Researcher: What surface does the binder cover on this target, a glutathione S-transferase from Alphaproteobacteria?

The target sequence is: MTLTLFHSPGSCSDGIAYLLAELDVPHHVHVVNLPKGEHLQDSYRAANPKGKVPALRRADGSILTEFQAISFWLGRSFPQAGLIGDDLEDQARILELMDFMVASVHMRGFTFMKVPQKFIPDAEAQKALRAHGRAEVEKGLRHLSAVLGDKDFLMGRLTLAEAPAIYLLRWAVAAKVDMPDNMHALHDRLMARPAAQIAFPDG

The starting minibinder, 82 residues long, is: GYESVEELVEEFEEYAEEARELLDAGDADAEEVEYYIEEAMRTMDQIEGDEDGFPHIYEITDDDLEDLAEVITEARNRLENR

Computed backbone of the complex, before any changes:
């Protein structure tokens, strides 16, 4: 039995699609069309009651959810690419970066910036939340820029931390978010990799 | 693949125009106006996306998105005030 990624192209599940390509892991893709609400349908919620992407169906039929959990499991299960880190401290620092990227930059930044109506119905409050979200994204990208410095990758080499980085940077470029030059360079560097060409054949 | 954001905006505008025309006529059944407002809202949800992904992020500006949302608000206010 092979892995199945429940994936919506252009969404945060892009990061797991990218990770699977970097790990060279055989898998099927089941597209979940977020704009058409497929994540809310009974057929999808039978597999994943949370109704979110990414989700990973494993060889035993079990469903694993949450970006960082999926990434960690993949890195541990397919360690030959070396993305998981060498020891406990290294792994903890990788997870620290991933949690910051997903919990802060994505969930408190981009989500408020792009879909404030999911949180509050008042139009004026939505404008304030968008502005707050953009500021949080920009602040988060400046923090990641400081972590990156003049290195090629966040930990100094390619790790699981690049999985959330690539989807955040794709969103940042698309939304024309102000970010330091080395973060734009990281985006370009990741998108040039063969795994990104496999994961994002349309760019 | 996904239906393009441009196609979704066109679909939204068609539903919004139907609602506007019925409201302008002044004798439309409220249920019929509400149908078109609801269809426009459903299309708007598709454009906006969800916490995991934002289709509009790649194709339209935040100002454009806000303008679309205002169309729905105005139509509902007109219906409520009749």
């Amino acid at each position: 039995m092979t892995l199945t990624l429940f994936h919506s192209p252009g969404s945060c599940s892009d990061g797991i699609a990218y990770l699977l390509a970097e790990l060279d892991v055989p898998h099927h893709v089941h597209v979940v069309n977020l704009p058409k609400g497929e994540h809310l349908q009974d057929s999808y919620r039978a597999a994943n009651p949370k109704g979110k992407v990414p989700a990973l169906r494993r060889a035993d039929g079990s469903i694993l959810t949450e970006f960082q959990a999926i990434s960690f499991w993949l890195g541990r299960s397919f360690p030959q690419a070396g993305l998981i880190g060498d020891d406990l401290e290294d792994q903890a620092r990788i997870l620290e970066l991933m949690d910051f990227m997903v919990a802060s930059v994505h969930m408190r930044g981009f989500t408020f910036m792009k879909v404030p109506q999911k949180f509050i119905p008042d139009a004026e409050a939505q404008k304030a939340l968008r502005a707050h979200g953009r500021a949080e994204v920009e602040k988060g990208l400046r923090h990641l820029s400081a972590v990156l410095g003049d290195k090629d990758f966040l930990m100094g080499r390619l790790t699981l931390a690049e999985a959330p980085a690539i989807y955040l940077l794709r969103w940042a470029v698309a939304a024309k978010v102000d970010m330091p030059d080395n973060m734009h360079a990281l985006h370009d560097r990741l998108m040039a990799r063969p795994a990104a060409q496999i994961a994002f054949p349309d760019g | 693949g996904y239906e393009s954001v441009e196609e979704l905006v066109e679909e939204f505008e068609e539903y919004a125009e139907e609602a506007r025309e019925l409201l302008d006529a002044g004798d439309a059944d409220a249920e019929e106006v509400e149908y078109y407002i609801e269809e426009a809202m459903r299309t708007m949800d598709q454009i906006e996306g969800d916490e995991d992904g934002f289709p509009h992020i790649y194709e339209i500006t935040d100002d454009d998105l806000e303008d679309l949302a205002e169309v729905i608000t105005e139509a509902r206010n007109r219906l409520e005030n009749r």

Modeller: It covers a largely helical surface that mixes hydrophobic patches with positive charges. The loop between binder helices 2 and 3 supplies much of the contact. Its Glu51 and Asp52 pair with target Lys52, while its Phe54 and Ile57 rest against target Phe110 and Trp171. From helix 3, binder Asp62 forms salt bridges with target Lys114 and Arg134. All structures and binding effects here are computed predictions, not measurements.

Researcher: What does tyrosine in place of the binder's Asp45, in helix 2, do?

Modeller: That candidate is predicted to bind more weakly than the start. The aspartate only grazes target Lys118, and the tyrosine version has no reliable modelled placement, so the contacts leave the cause open.

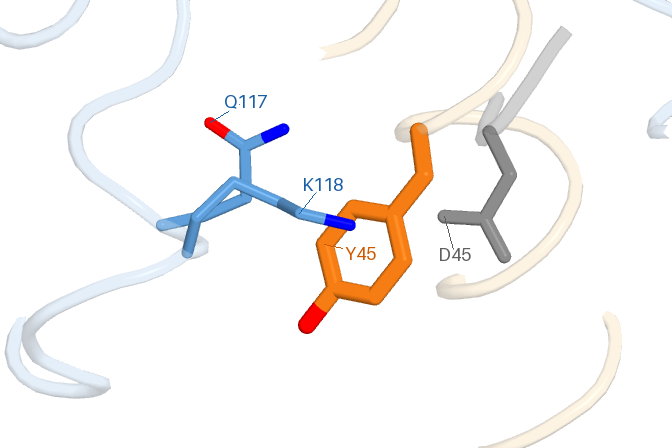
Tyrosine in place of binder Asp45 near target Gln117 and Lys118, with the old side chain gray, the new one orange and target residues blue. The close-ups each come from a single predicted structure, whose polar contacts are dashed; a bond that most other predictions lack is treated as absent in the text.

Researcher: And tryptophan in place of Gly53, in the binder's loop?

Modeller: Predicted affinity decreases. The glycine brushes target Ser11, Leu34 and Trp171, while the new arrangement is uncertain. A bulky ring may not fit there, or the loop may need glycine's backbone freedom.

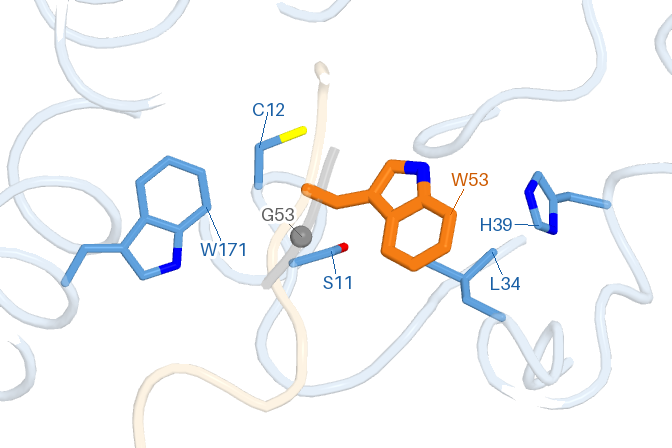
Tryptophan in place of binder Gly53, with target Ser11, Leu34 and Trp171.

Researcher: How about aspartate in place of Glu66, in binder helix 3?

Modeller: This candidate is predicted to bind much more tightly, and it becomes the parent sequence, on which further edits are made and judged. The glutamate has no stable partner, whereas aspartate lies against target Lys127 and forms a salt bridge with Arg130. The charge is the same, so the shorter side chain probably positions it better.

Helix 2 contacts also change: binder Met41, Met44 and Asp45 engage target Gln117 as binder Glu48 loses its hydrogen bond there. Binder Glu3 gives up its salt bridge to target Lys36.

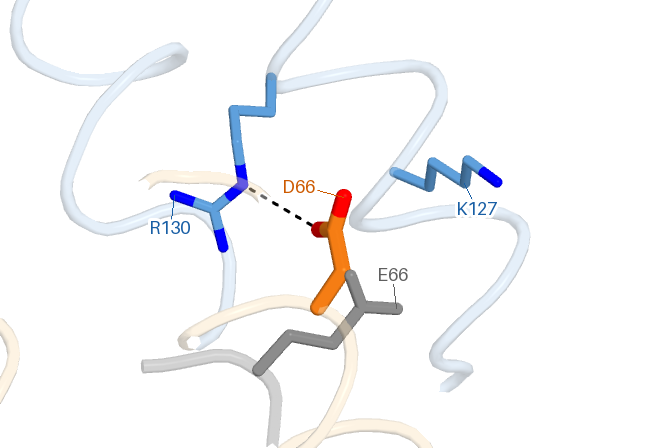
Aspartate in place of binder Glu66, with target Lys127 and Arg130.

Researcher: With Asp66 carried forward, what comes of histidine in place of binder Asp45?

Modeller: It is inferior to the parent sequence by the score. Asp45 now hydrogen-bonds to target Gln117, which histidine hardly reaches. Binder Met41 and Met44 also let go of that glutamine, and Glu48's return to it apparently does not compensate.

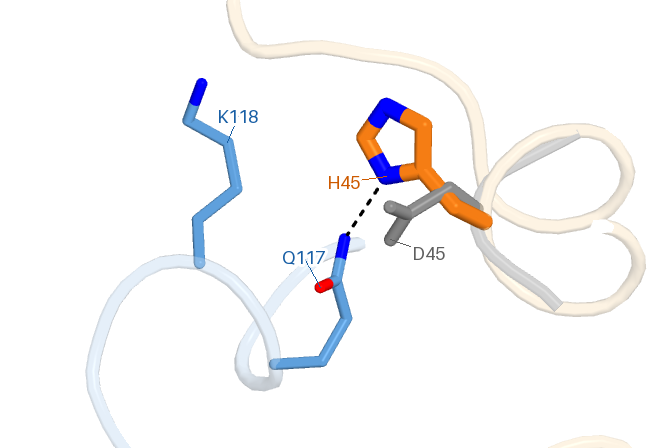
Histidine in place of binder Asp45, with target Gln117 and Lys118.

Researcher: What about leucine in place of Gly49, in the binder's loop?

Modeller: Predicted affinity decreases sharply. The glycine sits lightly against target Val115 and Lys118, and the leucine candidate cannot be placed with confidence. Just past helix 2, the chain may need a small, flexible residue to turn.

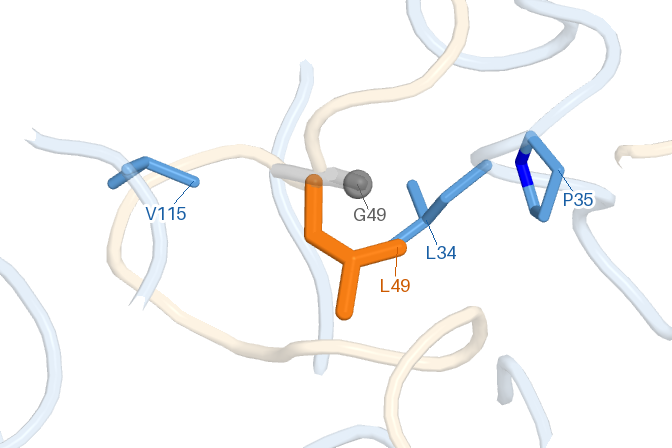
Leucine in place of binder Gly49, with target Leu34, Pro35 and Val115.

Researcher: And next door in the binder, leucine in place of Asp50?

Modeller: It is predicted to bind much more weakly. In the parent sequence, Asp50 forms a salt bridge with target Lys118. Leucine instead settles against target Leu34 and His39, and binder Asp52 loses its packing on target Cys12 and its bridge to Lys52. The new nonpolar contact seems a poor trade for those charge pairs.

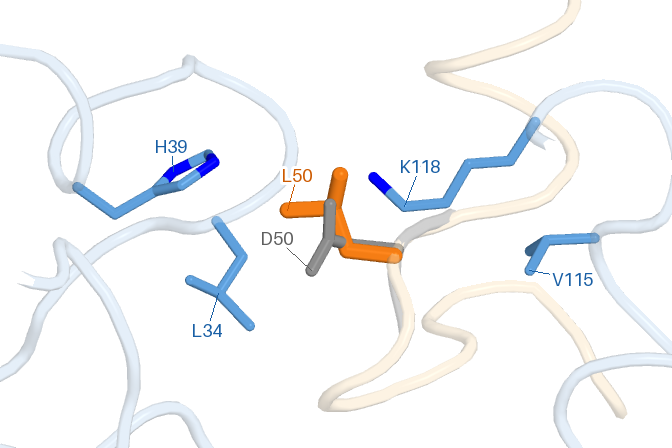
Leucine in place of binder Asp50, with target Leu34, His39 and Lys118.

Researcher: In binder helix 3, how does serine in place of Asp62 fare?

Modeller: By the score, it is far inferior. Asp62 bridges target Lys114 and Arg134 and rests against Arg130. No dependable arrangement emerges for serine, but a short, neutral side chain would presumably leave that positive cluster without its partner.

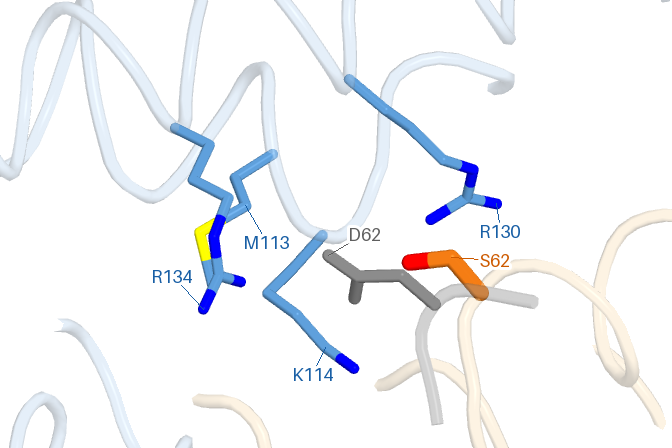
Serine in place of binder Asp62, with target Lys114, Arg130 and Arg134.

Researcher: What happens with lysine in place of Asp50, in the binder's loop?

Modeller: There is a large decrease in predicted affinity. Where the lysine sits is unclear, but it puts a positive charge where the aspartate pairs with target Lys118. Repulsion may contribute, although the leucine candidate suggests that losing the acid is costly in itself.

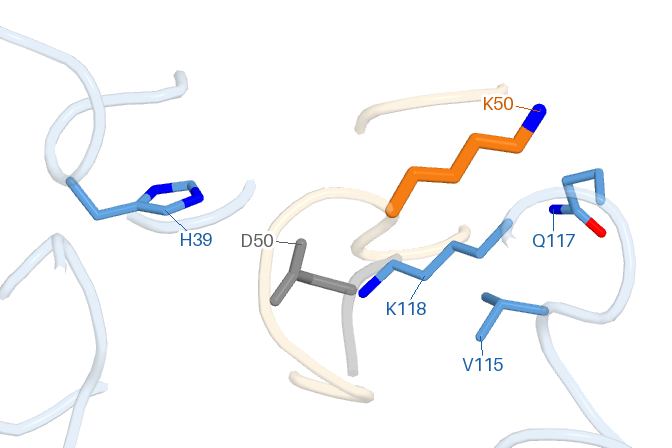
Lysine in place of binder Asp50, with target His39 and Lys118.

Researcher: And aspartate in place of Glu70, in binder helix 3?

Modeller: This candidate is predicted to bind far more weakly. The glutamate just skims target Ala123, while aspartate gains a salt bridge with target Lys127. Binder Tyr2 and Glu3 gain contacts too, but Met41, Met44 and Asp45 all lose their hold on target Gln117. The new bridge may come with a shift of the binder that costs more than it brings.

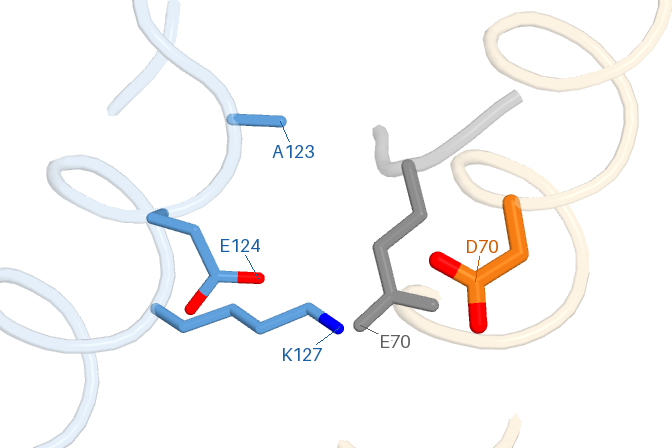
Aspartate in place of binder Glu70, with target Ala123, Glu124 and Lys127.

Researcher: Back in the binder's loop, what is the effect of tyrosine in place of Asp52?

Modeller: It is far inferior to the parent sequence by the score. The aspartate nestles among target Cys12, Lys52 and Val53. Its backbone hydrogen-bonds to that of Cys12, while its side chain pairs with Lys52 and hydrogen-bonds to the Val53 backbone. The tyrosine candidate yields no trustworthy structure, but a large, neutral ring is unlikely to reproduce that close polar fit.

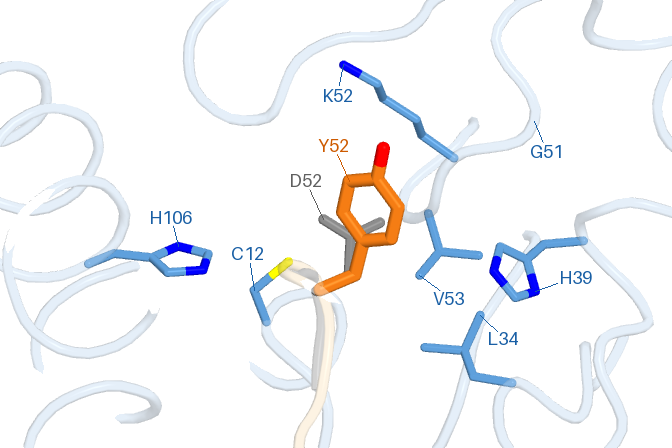
Tyrosine in place of binder Asp52, with target Cys12, Lys52 and Val53.

Researcher: What does alanine in place of Glu48, in binder helix 2, do?

Modeller: Predicted affinity increases greatly, and this becomes the parent sequence, carrying both Ala48 and Asp66. The glutamate lies against target Val115 and bridges Arg130, while alanine only brushes target Lys114, Val115 and Gln117. Binder Asp62 gains contact with target Met113, and binder Met41 loses its backbone hydrogen bond to target Gln117.

These contacts do not readily explain so large a gain. Alanine favors helices, and it may also relieve crowding or avoid the cost of partly burying a charge.

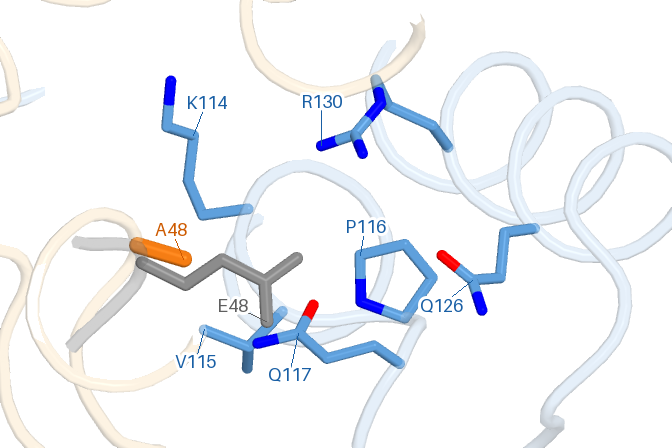
Alanine in place of binder Glu48, with target Lys114, Val115, Gln117 and Arg130.

Researcher: How about valine in place of Ile57, in the binder's loop?

Modeller: That candidate is predicted to bind more weakly than the new parent sequence. Isoleucine covers target Trp171, Ala174 and Ala175. Valine, one carbon smaller, keeps the alanines but loses the tryptophan, and binder Asp62 slips off target Met113. Gains elsewhere, including a bridge from Asp62 to target Arg130, apparently do not make up for the poorer hydrophobic fit.

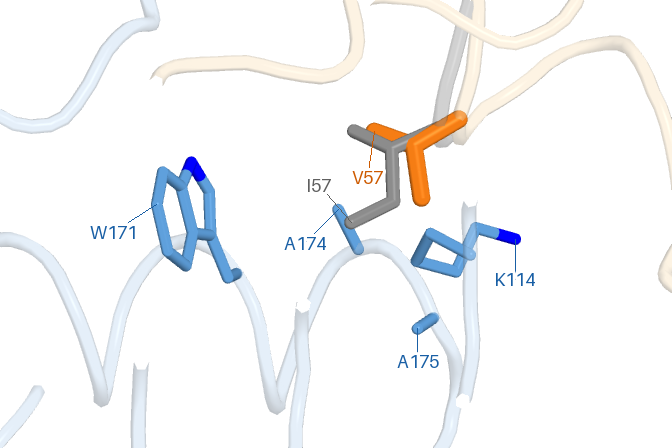
Valine in place of binder Ile57, with target Trp171, Ala174 and Ala175.

Researcher: And phenylalanine in place of Leu65, in binder helix 3?

Modeller: Predicted affinity decreases steeply. Leucine leans on target Arg130, whereas the ring meets target Gln117. Although some contacts appear elsewhere, binder Asp62 no longer rests against target Met113, nor binder Thr73 against target Ala123. Both losses lie along helix 3, suggesting that the larger side chain nudges it out of position.

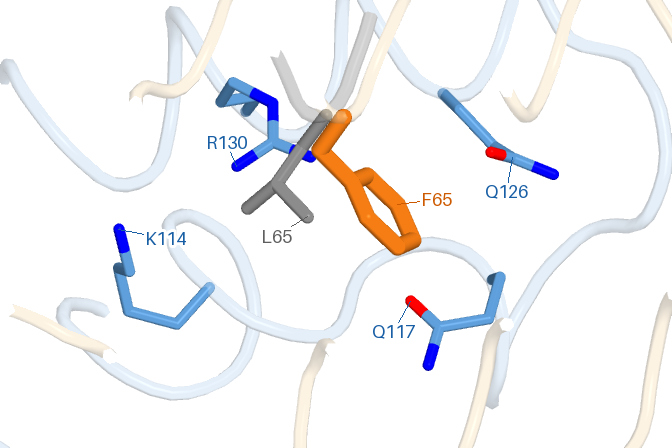
Phenylalanine in place of binder Leu65, with target Gln117 and Arg130.

Researcher: What comes of glutamine in place of binder Asp62, in the same helix?

Modeller: By the score, this candidate is much inferior. Glutamine touches target Lys114 and Arg130, but its neutral amide cannot form the aspartate's salt bridges to Lys114 and Arg134. Binder Ala69 also loses its packing against target Ala123. As with serine, polarity without charge seems insufficient.

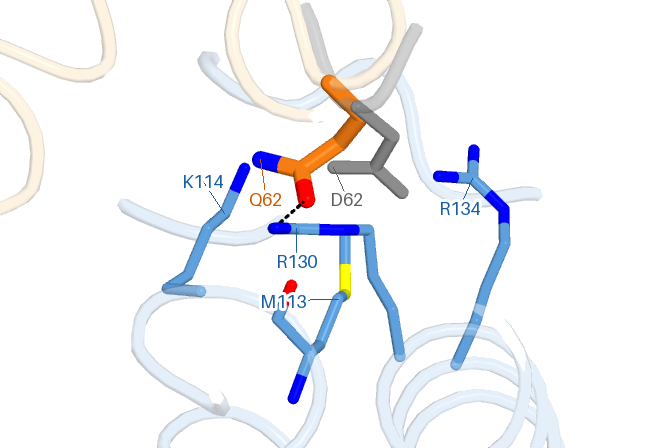
Glutamine in place of binder Asp62, with target Lys114, Arg130 and Arg134.

Researcher: And phenylalanine in place of that same Asp62?

Modeller: It is predicted to bind far more weakly. The ring lies against target Met113, Lys114 and Arg130, much the same surface the aspartate touches, but the salt bridges are gone. Small, polar and aromatic replacements all fare badly here, which points to the missing negative charge as the common cause.

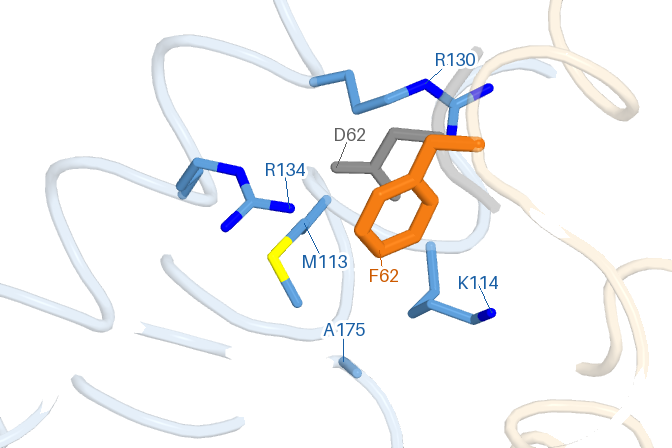
Phenylalanine in place of binder Asp62, with target Met113, Lys114, Arg130 and Arg134.

Researcher: Which candidate ranks highest overall?

Modeller: It is the one with alanine in place of Glu48 and aspartate in place of Glu66. It is predicted to bind much more tightly than the start, and its interface is modelled with confidence.

Its sequence is: GYESVEELVEEFEEYAEEARELLDAGDADAEEVEYYIEEAMRTMDQIAGDEDGFPHIYEITDDDLDDLAEVITEARNRLENR

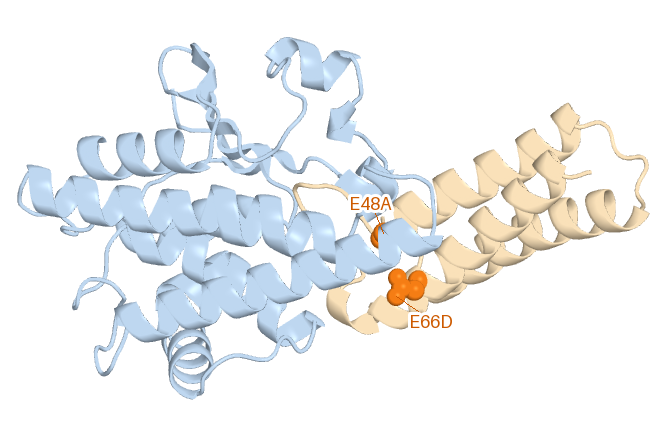
The whole final complex, with the target pale blue, the binder pale orange, and binder Ala48 and Asp66 as orange spheres.

Researcher: So what does this target want from a binder?

Modeller: The predictions favor well-placed acids around a hydrophobic center. In the binder's loop, Asp50 meets target His39 in the final model, Glu51 pairs with target Lys52, and Asp52 holds the backbone of target Cys12 and Val53. Binder Phe54 and Ile57 supply the nonpolar bulk against target Trp171.

Along binder helix 3, they favor aspartate at 62 for target Lys114 and Arg134, with leucine at 65 and aspartate at 66 for target Arg130. In helix 2, they favor a small alanine at 48, with Met44 and Asp45 engaging target Gln117.

They disfavor bulky replacements for binder Gly49 and Gly53, removing the acids at 45, 50, 52 or 62, shortening Ile57 and enlarging Leu65. They also prefer glutamate to aspartate at 70, despite aspartate's salt bridge, so a new charge pair is best judged by what happens across the whole interface.